The target, a CbiX protein of cobalamin (vitamin B12) biosynthesis from Actinoplanes: MTGTLVAVAHGTRSAAGQAQIRELVGRVALRLPGVDVRLAYVDVQQPYVGDAVPRPGAVIVPLLLSTGYHVRVDIAEAAARTGAVVTAPLGPDPALVHSLRAGIAAGGSDAVVLAAAGSSDPGWRADVDRIAGQLGATVAYTSGAERRVPEVVAGLRDRGARRVTVAAYLLAEGLFYRSLHRAGADAVTPPLCAGPAVEDIVVARYLSTDLTTVPERL

The starting binder, a 92-residue helical miniprotein: SDRPDRMREKFRDFRRDYRRREEGEMSDEDLDEQFELFSDDIGYIRHEAGEDGDLAALVEAYRAAKADDEASTEEKFSLLRRVFARFLGLDD

Computed backbone of the complex, before any changes:
């Protein structure tokens, strides 16, 4: 073993989402022969990140679309206890925007909705607005009080859109991803982790963090 | 910060969905996934709790219940409600 990568997922009760995350980590492991690639979680599933990071020299790659509280607190605490280095999370990242564009092009649409998880975090909402601007998309949320996906799709159709694609800014399968298929759109892009972009980002985050340069203290 | 107000709105919507589950209009599996909406909020609340040991204990009980395959949806909802009631001052 020349190093350890600890991929840290959110955790979910969705069996399909769990399988997609395991498959993603499996693909990462195949691309990093000789690296000990592990999967841990911040919530719901075990092992928790706090119990899963070996000492010393581990690289933690958050499988998260933002630098929310989990990166700043849960993952940072595990890194502090073990001397591990924490990389940037998956997003925002140009490779994710490229993946969304490819999915949108495949749908052949004249209007696009960027669908994202509802969040209390203003930083997340700002990121979603920025990504939507890059895509020429209208923002909608899978939860919360405002700008729900079915309502936004219906509004676009009322304004003359004939082919509406939902660009899913969601990592994996789950309740919120499934709900997109009931929103009245003509197409829904795949979850981000199903394509190559997320796998590429994880490998790149790890390789840019050489274990021989990881400080003994964080 | 408007984060507490957005949390109130999000939790209000979740309580509606919880009632729909009790009425047979939403599956336990779908509702169990909705707890994931609050994971970052729980982290925020735990950090903001500071020295409030009772709130910290509720947060830890809630997180343990989410990880317990044997914990019921009712148990998880009850714990989440108690966390939010203490932090946000919500009536139950």
């Amino acid at each position: 073993m020349t190093g350890t990568l600890v991929a840290v997922a959110h955790g979910t009760r969705s069996a399909a989402g769990q399988a997609q995350i395991r498959e993603l980590v499996g693909r990462v492991a195949l691309r990093l022969p000789g690296v000990d690639v592990r999967l841990a979680y911040v919530d719901v599933q075990q092992p928790y990140v706090g119990d899963a990071v070996p000492r010393p020299g581990a690289v933690i790659v958050p499988l998260l679309l933002s630098t929310g509280y989990h990166v700043r607190v849960d993952i940072a605490e595990a890194a502090a206890r073990t001397g591990a280095v924490v990389t940037a999370p998956l997003g925002p990242d140009p490779a994710l925007v490229h993946s969304l564009r490819a999915g949108i092009a495949a749908g052949g649409s004249d209007a696009v909705v960027l669908a994202a998880a509802g969040s209390s975090d203003p930083g997340w909402r700002a990121d979603v607005d920025r990504i939507a601007g890059q895509l020429g998309a209208t923002v909608a949320y899978t939860s919360g009080a405002e700008r729900r996906v079915p309502e936004v799709v219906a509004g676009l159709r009322d304004r003359g859109a004939r082919r509406v694609t939902v660009a899913a800014y969601l990592l994996a399968e789950g309740l919120f991803y499934r709900s997109l298929h009931r929103a009245g759109a003509d197409a829904v892009t795949p979850p981000l982790c199903a394509g190559p972009a997320v796998e590429d980002i994880v490998v790149a985050r790890y390789l840019s963090t050489d274990l021989t340069t990881v400080p003994e203290r964080l | 910060s408007d984060r507490p107000d957005r949390m109130r709105e999000k939790f209000r919507d979740f309580r509606r969905d919880y009632r729909r589950r009790e009425e047979g209009e939403m599956s336990d599996e779908d509702l169990d996934e909705q707890f994931e909406l609050f994971s970052d909020d729980i982290g925020y609340i735990r950090h903001e709790a500071g020295e409030d040991g009772d709130l910290a204990a509720l947060v830890e009980a809630y997180r343990a219940a989410k990880a317990d395959d044997e914990a019921s949806t009712e148990e998880k909802f009850s714990l989440l409600r108690r966390v939010f009631a203490r932090f946000l001052g919500l009536d139950d």

The site was largely made of target loops, including His10 to Ser14, Val42 to Tyr48 and Ala117 to Asp121, flanked by helices carrying His70, Leu175 and Phe176. The binder's second helix lay across it, with the first and third helices at either side. All structures were modelled, and each outcome came from comparing predicted interfaces rather than from measurement. Every step was built on and judged against the template, meaning the best design up to then.

The first step put isoleucine in place of Arg6, methionine in place of Lys10 and arginine in place of Ala67. Predicted affinity was much higher, and this became the template. On the binder's first helix, Ile6 still touched target Ser120 but removed a positive charge beside target Arg125, while Met10 settled onto target Gly118 to Ser120, which the lysine had only grazed. On the third helix, Arg67 reached target Tyr48. Less repulsion and closer packing probably helped, but the pose also shifted, so no single swap could take the credit.

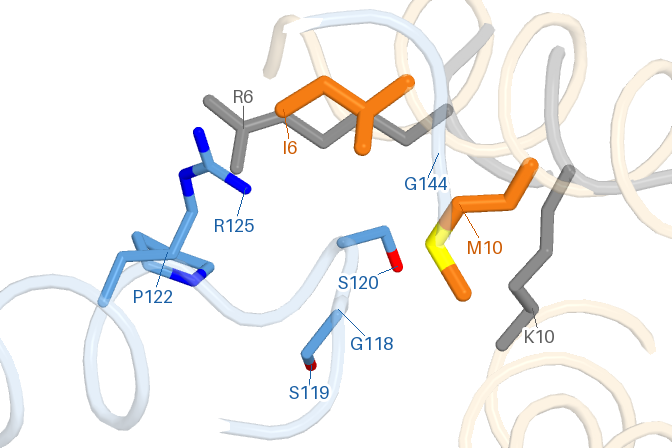
Isoleucine and methionine in place of binder Arg6 and Lys10 near target Gly118 to Ser120 and Arg125, with old side chains gray, new ones orange and target residues blue. In every panel, a dashed line is a polar contact in that particular model; only those that persist from model to model count as bonds in the text.

Aspartate in place of Glu36 left computed binding about the same, and the template stood. Midway along the binder's second helix, the glutamate had only brushed target His10 and His70. The shorter acid sat near target Asp43, a like charge, and found no useful partner.

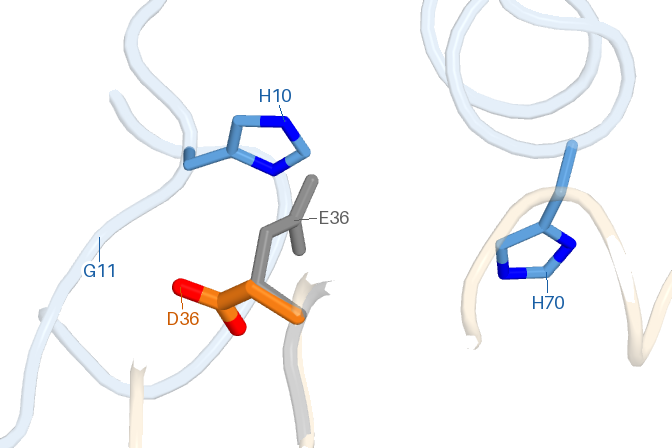
Aspartate in place of binder Glu36, with target His10, Gly11 and His70.

Leucine in place of Glu29 and tyrosine in place of Asp40 were together disfavored by the calculation. Leu29 lay against target Arg13 as before, though without a complementary charge. Tyr40 leaned on target Gly68 and His70, giving up the aspartate's hydrogen bond to the backbone of target Tyr69. Either change could have been responsible.

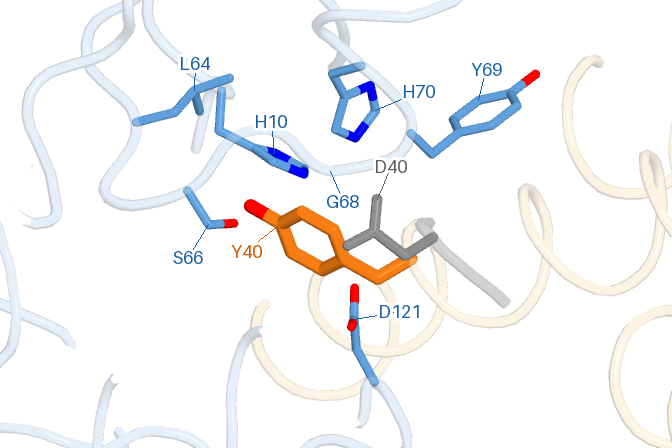
Tyrosine in place of binder Asp40, with target Gly68, Tyr69, His70 and Asp121.

With histidine in place of Arg3 and asparagine in place of Asp40, computed binding went down. His3, near the binder's N-terminus, hydrogen-bonded to the backbone of target Ser120 and extended to target Pro122. Asn40 kept the bond to target Tyr69 and removed a like charge near target Asp121. These reasonable-looking contacts did not explain the loss.

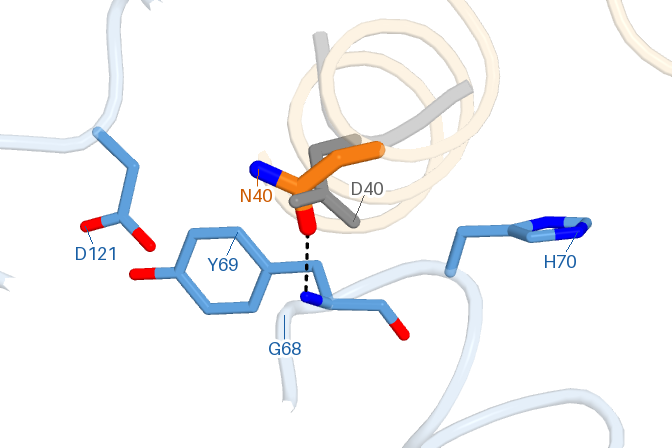
Asparagine in place of binder Asp40, with target Gly68 to His70 and Asp121.

Arginine in place of Asp30, early in the second helix, was predicted to impair binding. The aspartate had rested on target Leu175 and formed a salt bridge with target Arg178. Arginine lost both interactions and ended up near target Arg148, suggesting that this basic patch preferred an acid.

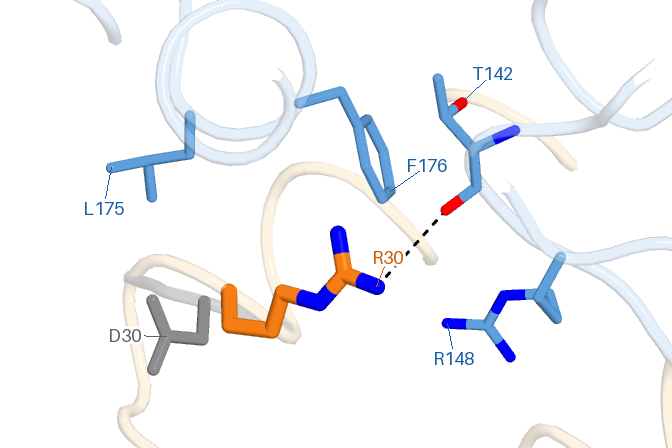
Arginine in place of binder Asp30 near target Arg148, Leu175 and Phe176, with the old binder laid onto the new pose.

Next came asparagine in place of Glu36 and arginine in place of His47. Predicted affinity was higher, and both swaps entered the template. Asn36 packed against target His10 and hydrogen-bonded to the backbone of target Gly11. Since the similarly sized aspartate had brought no gain, a neutral amide that can donate hydrogen bonds may have suited this spot near target Asp43. Arg47 only skimmed target Tyr69, where the histidine had held no stable contact, but its share could not be separated out.

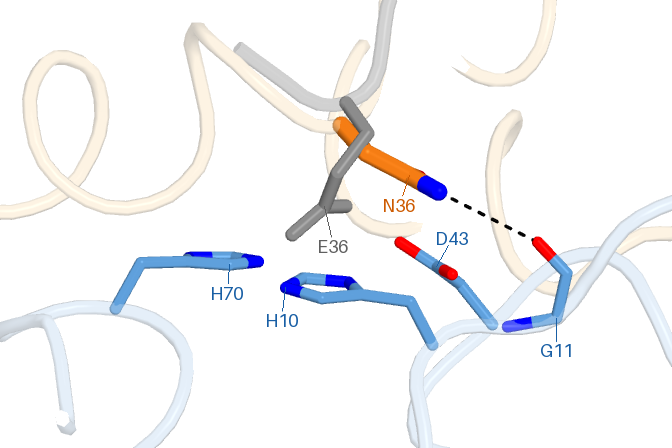
Asparagine in place of binder Glu36, with target His10, Gly11, Asp43 and His70.

The following step had leucine in place of Met7, threonine in place of Met10 and leucine in place of Ser39. Computed binding went down sharply. Leu7 moved onto target Ser120, and Leu39 added target His10 to the serine's contact with target His70. Thr10, however, let go of target Gly118 and Ser119. That lost packing was a plausible cause, as was extra bulk at binder position 39.

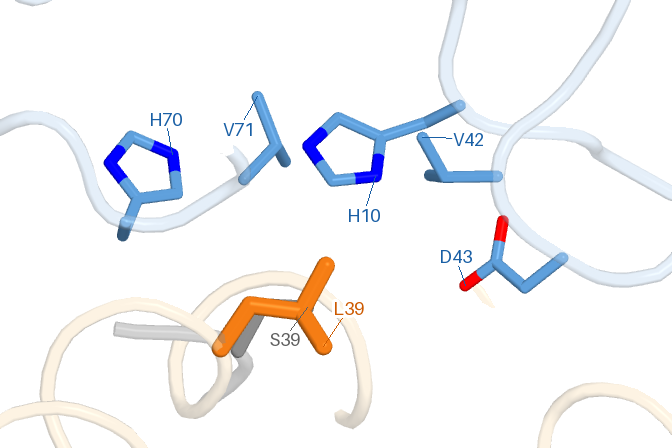
Leucine in place of binder Ser39, with target His10, Asp43, His70 and Val71.

Phenylalanine in place of Gln34 and arginine in place of Lys66 made little difference to predicted affinity and were not kept. Phe34 covered target Leu175 as well as the Phe176 that glutamine had touched. Arg66 reproduced the lysine's salt bridge to target Asp43 and backbone bond to target Val44. Meanwhile, binder Asp13 lost its salt bridge to target Arg148, perhaps offsetting the added packing.

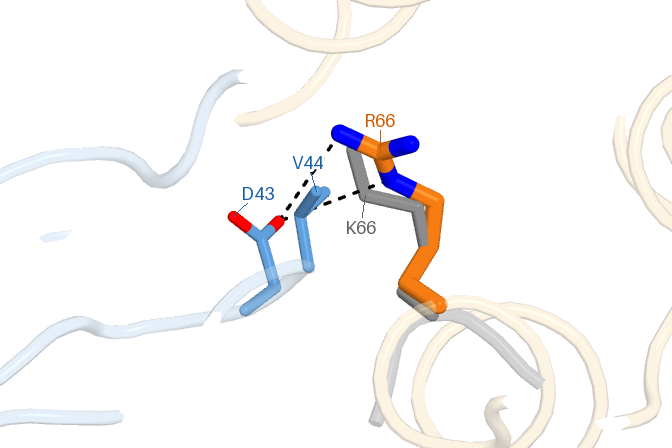
Arginine in place of binder Lys66, with target Asp43 and Val44.

Arginine in place of Glu29, with glutamine in place of Asp41, was strongly disfavored by the calculation. The partners hardly changed: Arg29 stayed against target Arg13 and Ser14, and Gln41 still hydrogen-bonded to target Ser120. Charge was a likelier explanation, since two acids were gone and one arginine now faced another.

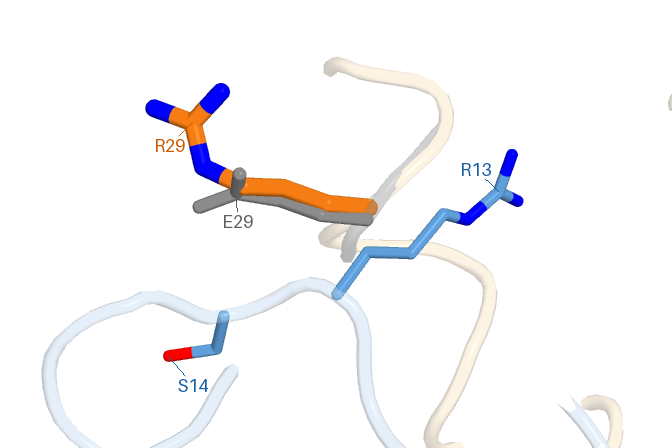
Arginine in place of binder Glu29, with target Arg13 and Ser14.

Aspartate in place of Glu33 was predicted to improve binding and joined the template. The shorter side chain kept its packing on target Leu175 and Phe176 and its hydrogen bond to the Leu175 backbone, but gave up target Gly174 and the bond to the Phe176 backbone. Elsewhere, binder Asp13 gained a hydrogen bond to target Ser143. A shorter acid may have let the helices seat better, though the local contacts alone did not account for the gain.

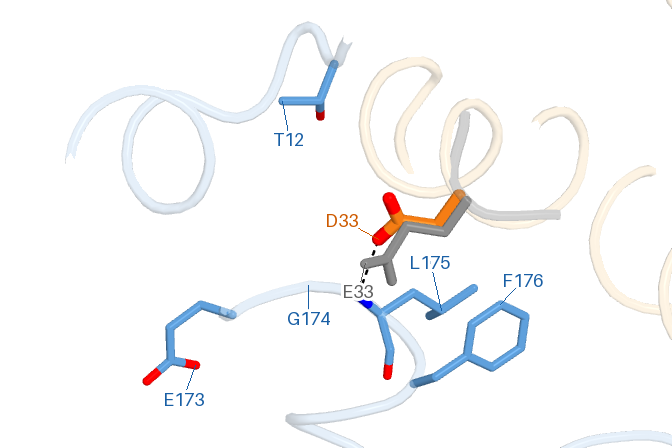
Aspartate in place of binder Glu33, with target Thr12 and Gly174 to Phe176.

Then came alanine in place of Asp28, histidine in place of Ser39 and arginine in place of Lys66, for which predicted affinity was lower. Ala28 lost the backbone hydrogen bond to target Arg13. His39 pressed against target His10 and His70, where the serine had made only light contact with the target. Arg66 again matched the lysine's contacts, which made the other two swaps the likelier causes.

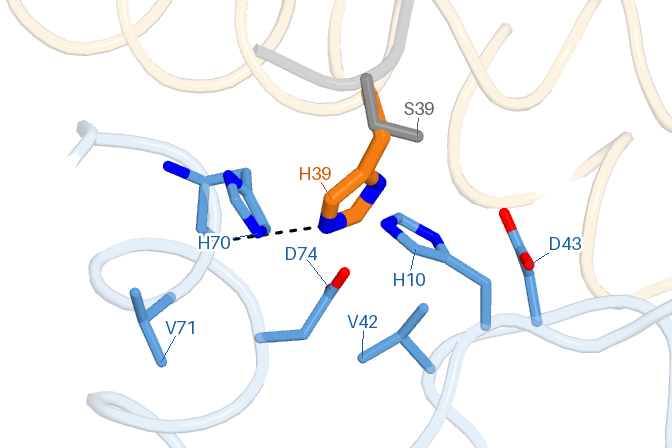
Histidine in place of binder Ser39, with target His10, Asp43, His70 and Val71.

Lysine in place of Asp33 and tyrosine in place of Asp41 were predicted to impair binding severely. No reliable pose emerged, so the new contacts could not be read. The aspartates had hydrogen-bonded to the target's Leu175 backbone and Ser120, respectively. Lysine cannot accept a hydrogen bond as aspartate does, and tyrosine is far bulkier, so either could have disrupted the fit.

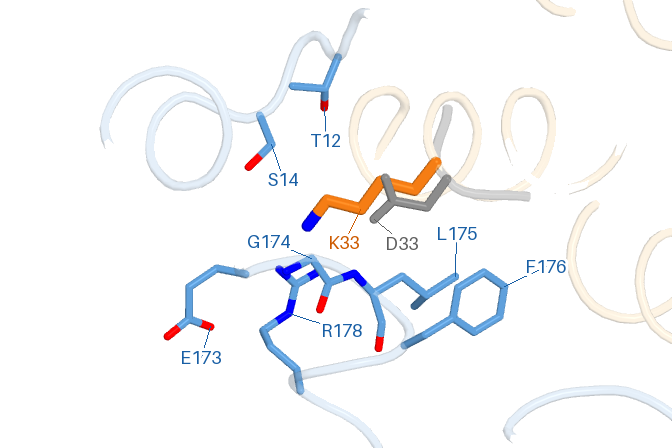
Lysine in place of binder Asp33 near target Gly174 to Phe176 and Arg178, with the variant laid onto the earlier design's pose.

Computed binding went down with aspartate in place of Glu29, serine in place of Leu37 and glutamate in place of Asp40. Asp29 kept target Arg13 but no longer reached target Ser14. Ser37 still touched target Phe176, with less hydrophobic surface to offer the ring. Glu40 picked up packing and a hydrogen bond at target Tyr69, apparently too little to compensate.

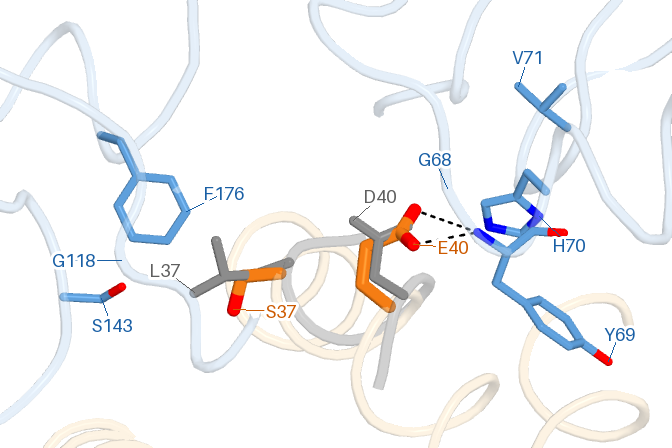
Glutamate and serine in place of binder Asp40 and Leu37, with target Gly68 to His70 and Phe176.

Alanine in place of Asp28, this time alone, was disfavored by the calculation. Both this position and binder Thr73 lost their hydrogen bonds to target Arg13. The bond from position 28 had used the binder's backbone, so the aspartate side chain probably acted indirectly, by shaping the start of the second helix or drawing the arginine in.

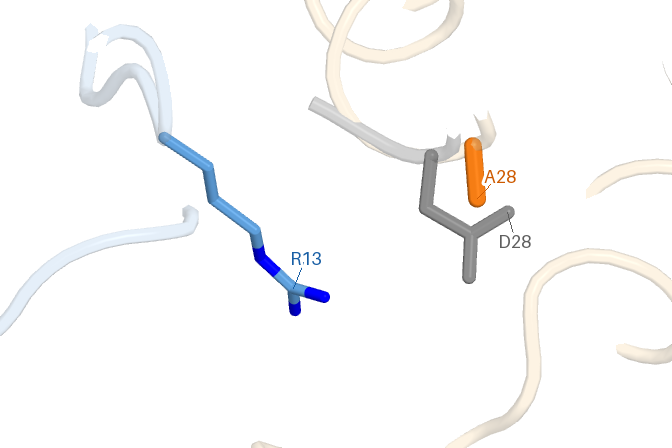
Alanine in place of binder Asp28, with target Arg13.

For methionine in place of Leu37, predicted affinity was lower. Methionine reached beyond target Phe176 to target Gly118 and Ser143, but the binder's first helix lost contacts with target Pro122, Arg125 and Gly144. The longer side chain may have nudged that helix away.

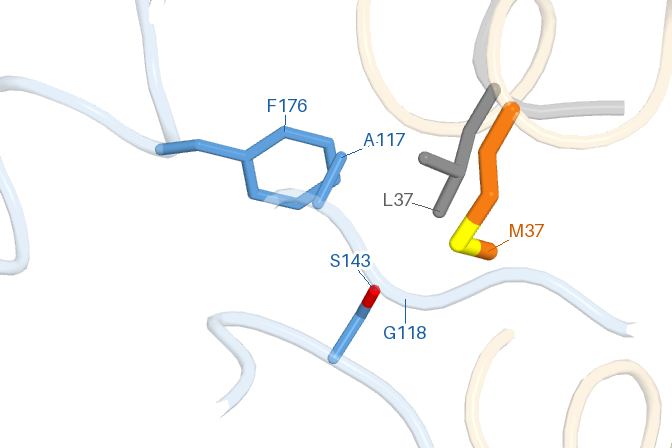
Methionine in place of binder Leu37, with target Gly118, Ser143 and Phe176.

The best design carried Ile6, Met10, Asp33, Asn36, Arg47 and Arg67. Its interface was confidently modelled, and its predicted affinity was much higher than that of the starting binder.

Its sequence: SDRPDIMREMFRDFRRDYRRREEGEMSDEDLDDQFNLFSDDIGYIRREAGEDGDLAALVEAYRAAKRDDEASTEEKFSLLRRVFARFLGLDD

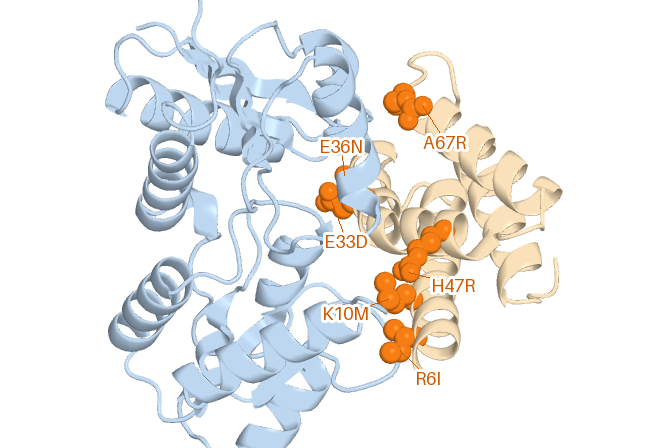
The whole final complex, with the target pale blue, the binder pale orange and side chains that differ from the start as orange spheres.

Overall, the predictions favored acids at binder positions 28 and 30, facing target Arg13 and Arg178, and a short acid at 33 against the target's Leu175 backbone. At binder position 37, leucine suited target Phe176 better than methionine did. Support from grouped swaps pointed to hydrophobic side chains at binder positions 6 and 10 along target Gly118 to Ser120, a neutral amide at 36 by target Gly11, and arginines at 47 and 67 near target Tyr69 and Tyr48. Either lysine or arginine at binder position 66 paired with target Asp43.

The calculation disfavored designs with positive charge at binder positions 29, 30 or 33. Every variant that enlarged binder Ser39 or replaced binder Asp40 or Asp41 also fared worse, although always alongside other swaps. On this site, the predictions favored matched charges and side chains of fitting length over simply adding contacts.